# Tuning a minibinder against a bacterial HNH endonuclease

The target is a bacterial HNH endonuclease: MTKKVKNDVTAGSFCVPPYHSDGKYNSTLEERIKRTPKENAIRGMWTGNRGESWYIPTNKSIIDILHIFELEGILYKAGIPDFSVCAKVTVSIENMNEIRRENFRKCDIKCAEIWSREKYEGKSRWTPSDVKQWRKENGYTWHERNDMVICDLVPTKINRFFGHLGGVSECKKYRMI

The starting minibinder is: MSSLEKLKEALRALARVASSSNADGDDSDEVEVELFNGEESIGTFYFSGWTKERVERLVKFLVKRLGVEIDEIRVRRRR

Co-folded model of the target and the binder:
């Protein structure tokens, strides 16, 4: 836990991390690497060490999506993918937890404020419900980052294809301390 | 490790995996890539099992993302 939080259990300062954590995240490097994509001709290839380089897919539909963002792969560091390069919106939420529905509601609220201000798609009044509907219609989802604060609105297919251990998993491990 | 060294390592890794697999199907030939900074040849790399188009896109992507000073990329199909 690297950020100031409310004085509840999420503060983490009096909770000893799991003794097998790597000291920055509640997960271990080994756990994160295990969730990253395997190297093979059907799925893709690493440009370097697994979980510490670009993962270059061979799947055509995934490649086509990446090309929309002028990408050929996704960069991993310490077993964590950088999906910010595919993000339509990035938001910070308070009190991220293991319940995705609650996290998504908080994200949709923040996104609605942003899109209303920007008049996204010519619309000046976005509600959180409008954002949720937009995500479903356009194949986007919220990716909870491992810092348990930041979320990226990214293509669902990208989030699913590039295997990872994300912020919800970090929240679960934090509660097990 | 420098950005150039990272680029070379990435290209070697991809070349080895591509030659051991049929990543882009049967229409792939050996593809030669030579990289230049001015008149200096930075290196030459060989890819089997990939299309010229896929190799060119991937090399350009990695050069850009690693920030390596390459001002010419020559891609040749050897067949």
């Amino acid at each position: 836990m690297t950020k100031k939080v409310k004085n509840d259990v999420t503060a983490g300062s009096f909770c000893v991390p799991p003794y097998h954590s790597d000291g920055k995240y509640n997960s271990t490097l080994e756990e994160r690497i295990k969730r990253t994509p395997k190297e093979n001709a059907i799925r893709g290839m690493w440009t370097g060490n697994r979980g510490e380089s670009w993962y270059i897919p061979t799947n055509k539909s995934i490649i086509d999506i990446l090309h929309i963002f002028e990408l050929e792969g996704i960069l991993y560091k310490a077993g964590i993918p950088d999906f910010s390069v595919c993000a339509k919106v990035t938001v910070s939420i308070e009190n991220m937890n293991e319940i995705r529905r609650e996290n998504f509601r908080k994200c949709d609220i923040k996104c609605a404020e942003i899109w209303s201000r920007e008049k996204y798609e010519g619309k000046s009044r976005w509600t959180p419900s409008d954002v949720k509907q937009w995500r479903k219609e356009n194949g986007y989802t919220w990716h909870e980052r491992n810092d348990m604060v930041i979320c990226d609105l990214v293509p669902t297919k990208i989030n699913r294809f590039f295997g990872h251990l994300g912020g919800v998993s970090e929240c679960k491990k934090y509660r097990m301390i | 490790m420098s950005s150039l060294e990272k680029l070379k390592e990435a290209l070697r890794a991809l070349a080895r995996v591509a030659s051991s697999s049929n990543a882009d199907g049967d229409d792939s030939d050996e593809v030669e890539v030579e990289l230049f900074n001015g008149e200096e040849s930075i290196g030459t790399f060989y890819f089997s099992g990939w299309t010229k188009e896929r190799v060119e896109r991937l090399v350009k992507f990695l050069v850009k993302r690693l920030g390596v000073e390459i001002d010419e990329i020559r891609v040749r199909r050897r067949r």

All structures and binding effects here come from computation, and none has been measured in a lab.

## 1. Ala10Gln + Arg65Tyr

This pair is predicted to weaken binding sharply. Ala10, in the binder's first helix, sits against target Thr47. The longer glutamine only grazes that area, and binder Ala13 and Leu14 lose Thr47 too. In the second helix, tyrosine keeps Arg65's contact with target Trp54 but drops its hydrogen bond to the target's Glu70 backbone. Either change could be responsible.

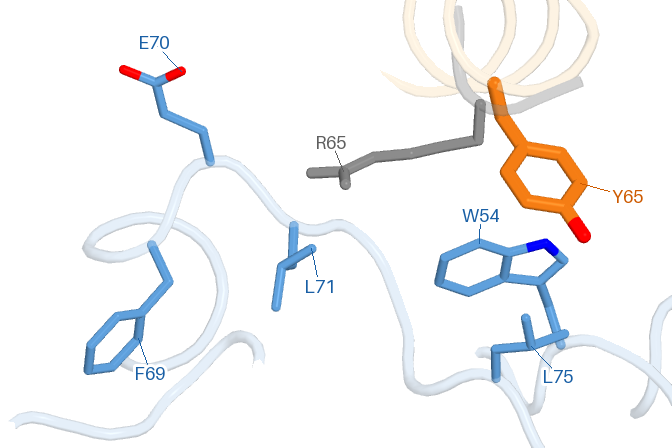
Arg65Tyr near target Trp54, Glu70 and Leu71, with the old side chain in gray, the new one in orange and target residues in blue. Dashes in these pictures mark polar contacts in a single prediction; a bond that most other predictions lack is treated as absent in the text.

## 2. Ala10Gly + Phe61Ile + Leu62Asn + Leu66Asp

The variant ranks much lower, and the complex cannot be modelled reliably. In the starting design, binder Phe61 lies against target Trp54, Leu71 and Glu72, while binder Leu62 also meets Trp54. Shrinking one and making the other polar probably undermines this hydrophobic patch. Glycine and aspartate may also destabilize the helices.

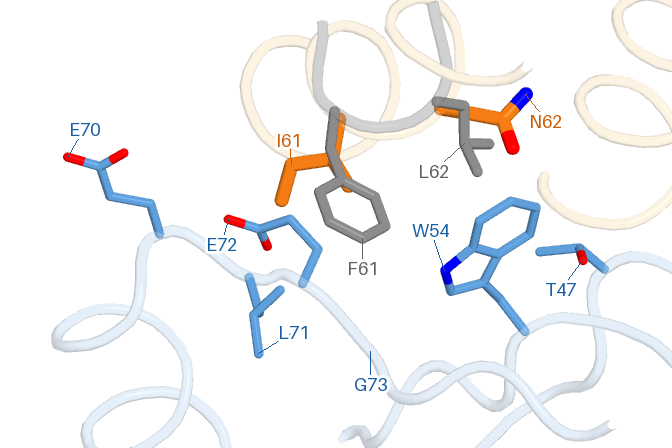
Phe61Ile and Leu62Asn laid onto the earlier pose, near target Thr47, Trp54, Leu71 and Glu72.

## 3. Ala10Lys + Val17Leu + Arg57Gln + Leu58Ala

Predicted affinity falls. The binder shifts, with Lys10 forming a salt bridge to target Glu39 and a hydrogen bond to the target's Trp46 backbone. Binder Leu17 reaches target Asn40 and Ala41.

The second helix loses ground, however. Arg57 had a hydrogen bond to target His67 and a salt bridge to target Glu72, both of which glutamine merely brushes. Trimming binder Leu58 gives up target Ile56. These losses may outweigh the gains.

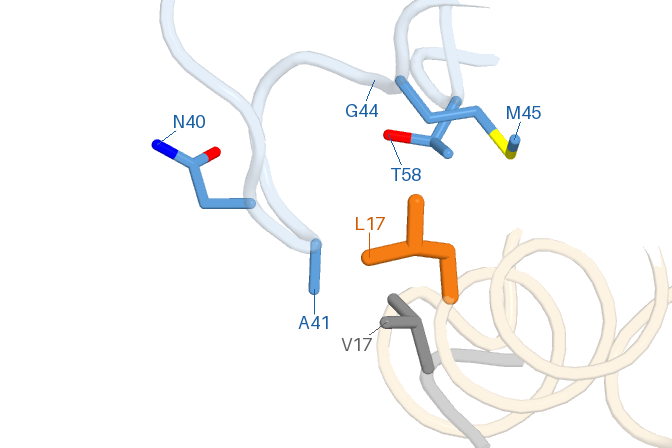
Val17Leu near target Asn40, Ala41 and Met45, with the old binder laid onto the new pose.

## 4. Ala10Glu + Arg54Ala + Leu58Arg + Phe61Lys

This combination ranks far worse and yields no dependable binding geometry. Alanine cannot reproduce binder Arg54's salt bridge to target Glu72 or its hydrogen bond to the target's Pro57 backbone. Binder Leu58 and Phe61 become charged where they had covered target Ile56, Trp54 and Leu71, a likely mismatch.

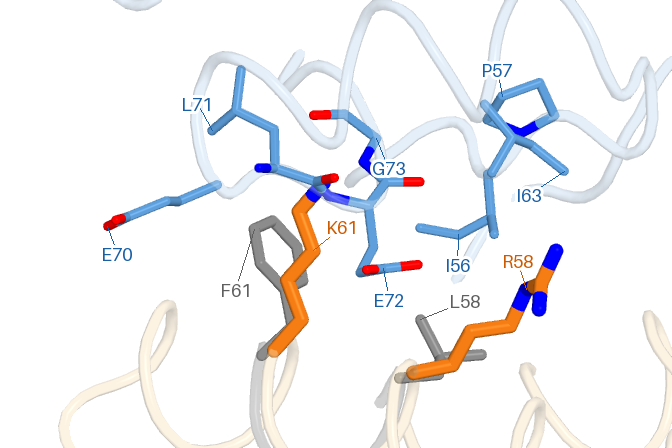
Phe61Lys and Leu58Arg laid onto the earlier pose, near target Ile56, Leu71 and Glu72.

## 5. Ala10Asp + Arg65Met

Predicted affinity drops steeply. Binder Asp10 lets go of target Thr47. Methionine still lies against target Trp54, but lacks the donor groups arginine offered to the target's Glu70 backbone. Binder Arg54 also loses its polar links. As in variant 1, covering the tryptophan appears insufficient, though position 10 again changes alongside it.

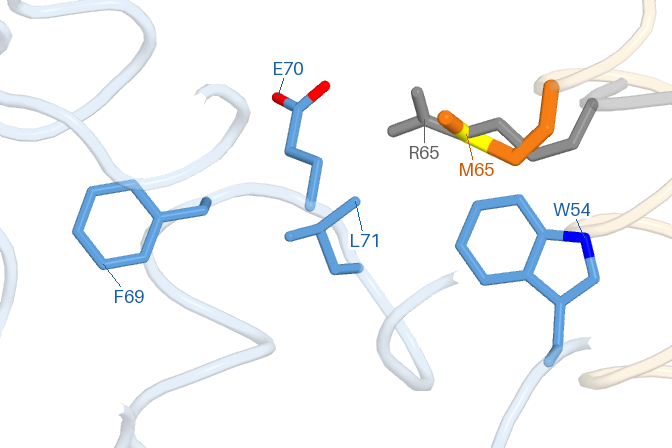
Arg65Met near target Trp54, Glu70 and Leu71.

## 6. Ala23Gln + Arg57Lys

These mutations are predicted to weaken binding considerably. The pose moves, and Gln23, in a binder loop previously clear of the target, hydrogen-bonds to the target's Thr58 backbone. Binder Lys57 keeps the positive charge but has only faint contact with target His67 and Glu72. Arginine's reach and broad, flat tip may matter here beyond its charge.

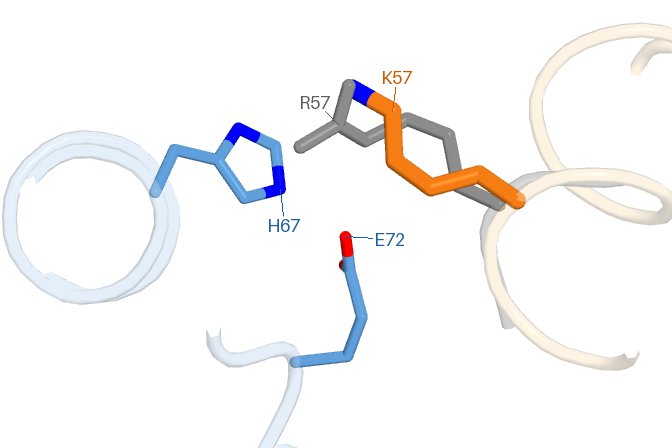
Arg57Lys beside target His67 and Glu72.

## 7. Phe61Ala + Arg65Asn

The pair ranks far lower, with no trustworthy model of the complex. Both original side chains lie against target Trp54, one helical turn apart. Shortening them together probably uncovers that ring and leaves the target's Glu70 backbone out of reach.

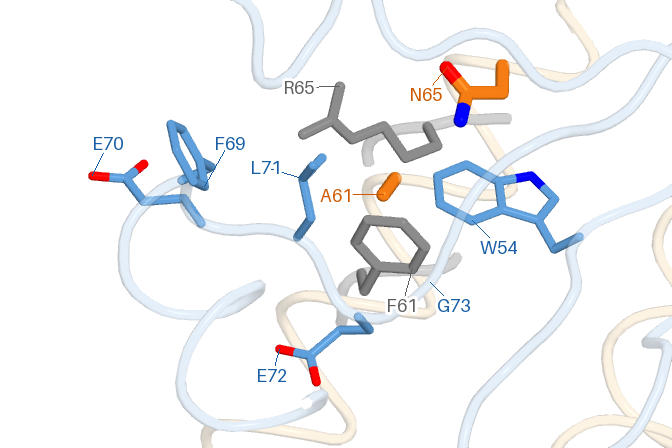
Arg65Asn and Phe61Ala near target Trp54, Glu70, Leu71 and Glu72.

## 8. Glu9Phe + Ala23Val + Arg57Asn + Phe61Met

Predicted binding is much weaker, and the binder's placement is again uncertain. Binder Glu9 and Ala23 had little contact to lose, so suspicion falls on the second helix. Asparagine is short and neutral where Arg57 paired with target Glu72, and methionine lacks the ring that Phe61 set against target Trp54.

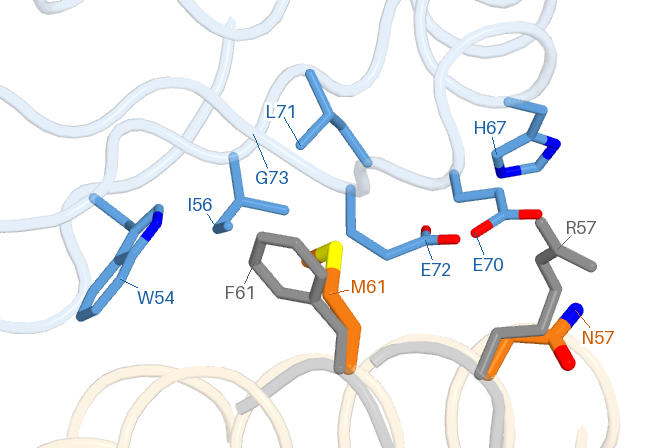
Phe61Met and Arg57Asn laid onto the earlier pose, near target Trp54, His67, Leu71 and Glu72.

## 9. Glu9Arg + Ala18Ile

The variant ranks higher and becomes the working design. Both first-helix positions stay at the fringe of the interface. Position 9 trades a light touch on target Thr47 for one on Gly48, and position 18 trades target Met45 for Thr58. Binder Trp50 also gains contact with target Thr58. These modest changes do not clearly explain the gain.

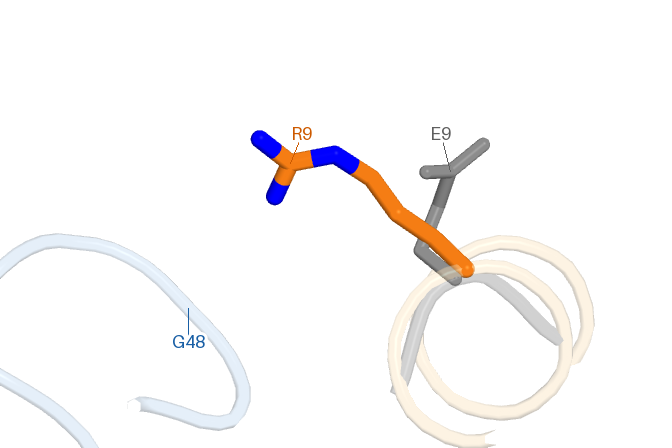
Glu9Arg beside target Gly48, with the old binder laid onto the new pose.

## 10. Val17Phe + Ser20Arg

Predicted affinity rises, and both mutations join the working design. Binder Val17 rested only on target Met45 in the preceding model. Phenylalanine spreads across target Glu39, Asn40, Ala41, Gly44, Met45 and Thr58, suggesting a surface with room for a broad ring. Binder Arg20 finds no lasting partner, so Phe17 is the likelier contributor, although it is not tested alone.

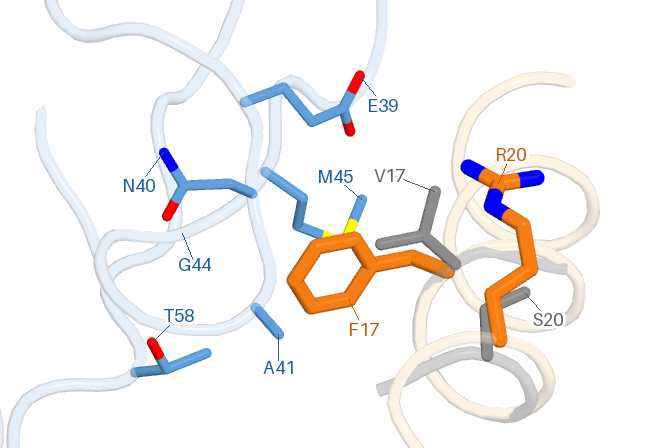
Val17Phe and Ser20Arg near target Glu39, Asn40, Ala41, Gly44, Met45 and Thr58, with the old binder laid onto the new pose.

## 11. Phe17Leu + Arg54Lys

This variant ranks much worse than the working design and has no reliable bound model. Leucine is hydrophobic, but probably cannot cover the surface around target Met45 as the flat ring does. Binder Arg54 by now only skims target Thr58 and Ile63, which points toward position 17 without proving it.

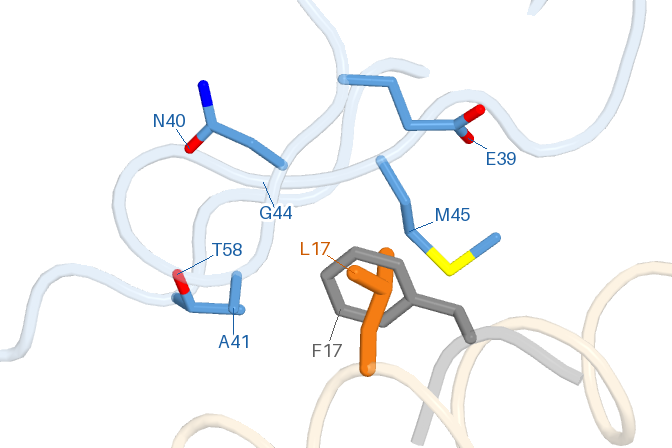
Phe17Leu near target Asn40, Ala41, Gly44, Met45 and Thr58.

## 12. Arg9Glu + Arg16Glu + Lys52Phe + Ile70Leu

Together these are predicted to weaken binding greatly. In the working design, binder Arg9 now rests on target Gly48 and hydrogen-bonds to target Asn49. Glutamate does neither, and binder Leu58 also loses target Glu72. The other mutated positions stay off the interface, but the variant is considerably more negative, which may suit the target's acidic residues poorly.

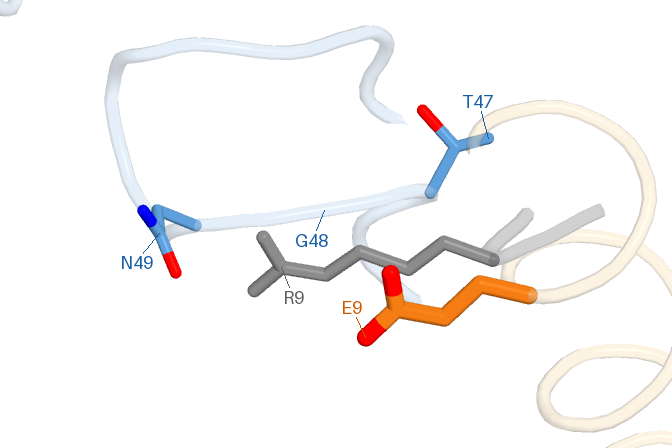
Arg9Glu near target Thr47, Gly48 and Asn49.

## 13. Leu58Asn + Leu62Phe

Predicted affinity falls a long way. Binder Asn58 gains a hydrogen bond to target Glu72 but gives up leucine's contact with target Ile56. Binder Phe62 extends from target Thr47 to Trp54 and Ile56. Despite these additions, a polar group in a hydrophobic seat may be costly, or the larger ring may crowd the interface.

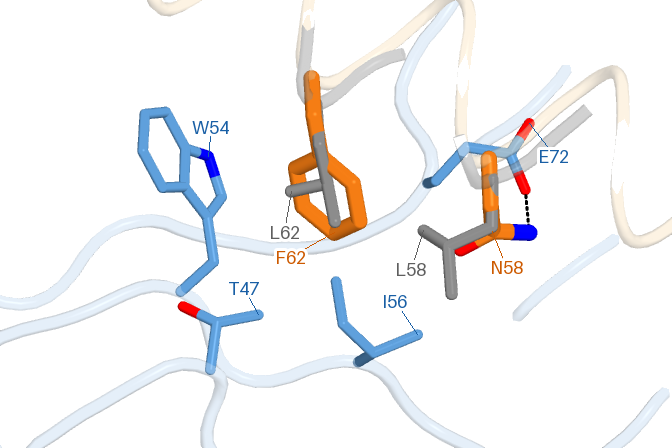
Leu58Asn and Leu62Phe near target Thr47, Trp54, Ile56 and Glu72.

## 14. Arg54Glu + Arg65Trp

The ranking is far worse with this pair. Binder Trp65 covers target Trp54, Leu71 and Val85, yet the hydrogen bond to the target's Glu70 backbone disappears. Binder Glu54 drifts out of contact and puts a negative charge where arginine once paired with target Glu72. Binder Phe17 also loses target Gly44 and Thr58, so bulk at one site may disturb another.

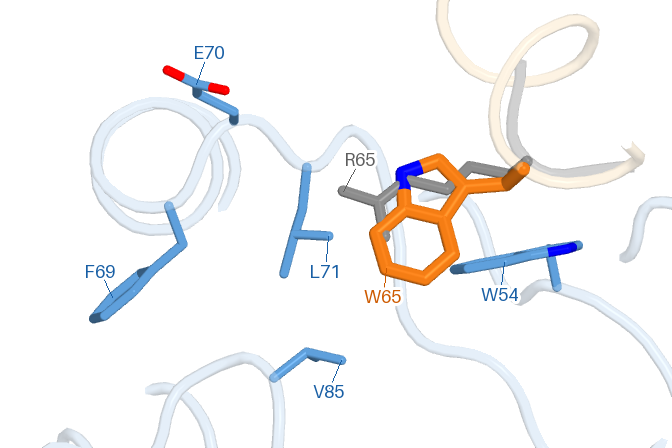
Arg65Trp near target Trp54, Glu70, Leu71 and Val85.

## 15. Ala13Arg + Ser21Thr + Leu66Ile + Ile73Val

This set is predicted to strengthen binding and is carried forward. Binder Ala13 only brushed the target's strand around Trp46. Arginine forms a salt bridge with target Glu39, hydrogen-bonds to the target's Trp46 backbone and lies along target Thr47. Lys10 found the same partners in variant 3, but this arrangement preserves Ala10.

The other mutations are conservative: binder Thr21 still meets target Ala41, binder Ile66 still grazes target Trp54, and binder Val73 stays away from the interface. Arg13 is the most plausible source of the gain, though it is not isolated.

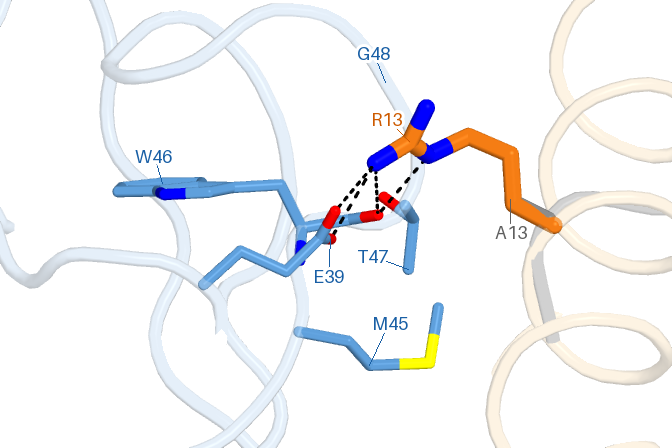
Ala13Arg near target Glu39, Trp46 and Thr47.

## 16. Ser19Ala + Val75Ile

The variant ranks much lower and adopts a different pose. Neither position 19, in the binder's first helix, nor position 75, in its third strand, holds the target before or after. Their contacts do not explain the result, and an indirect effect on the binder's fold is only a possibility.

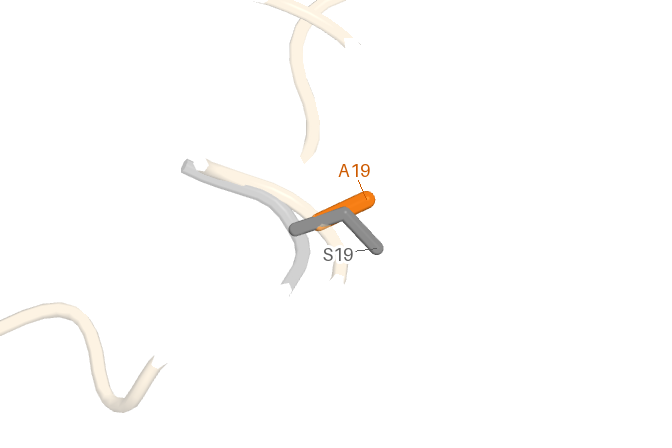
Ser19Ala with the old binder laid onto the new pose and no target residue close enough to draw.

## What the target wants

The best design is variant 15, which ranks far above the start and has a confidently predicted interface. It carries Glu9Arg + Ala13Arg + Val17Phe + Ala18Ile + Ser20Arg + Ser21Thr + Leu66Ile + Ile73Val.

Its sequence is: MSSLEKLKRALRRLARFISRTNADGDDSDEVEVELFNGEESIGTFYFSGWTKERVERLVKFLVKRIGVEIDEVRVRRRR

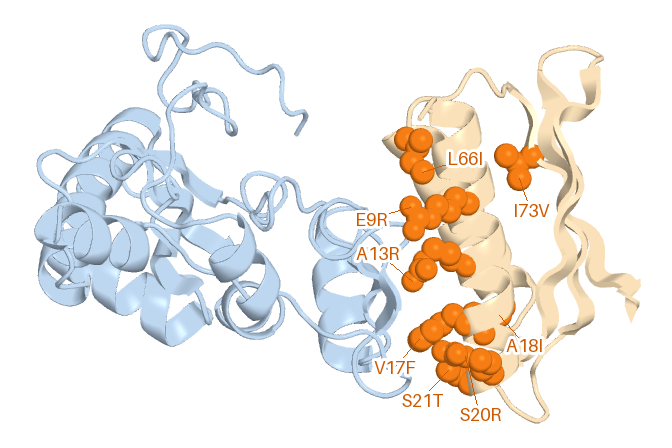
The final complex, with the target in pale blue, the binder in pale orange and side chains that differ from the start as orange spheres.

On the binder's first helix, the predictions favor a broad aromatic ring at position 17, over target Met45 and its neighbors, supported by Leu14 and a small residue at 21. They favor arginine at 13 for target Glu39 and the Trp46 backbone, arginine at 9 for target Asn49, and alanine at 10 against target Thr47.

On the second helix, they favor keeping the original contact residues. Leu58, Phe61 and Leu62 supply hydrophobic cover for target Ile56, Trp54 and Leu71. Flanking them, Arg57 lies against target His67 and Glu72, while Arg65 both covers target Trp54 and hydrogen-bonds to the target's Glu70 backbone.

The predictions disfavor polar or smaller residues in that hydrophobic cluster, replacements for either flanking arginine, and added negative charge on the binding face. Because every variant combines mutations, these preferences are inferences, and extra contacts alone do not guarantee a higher rank.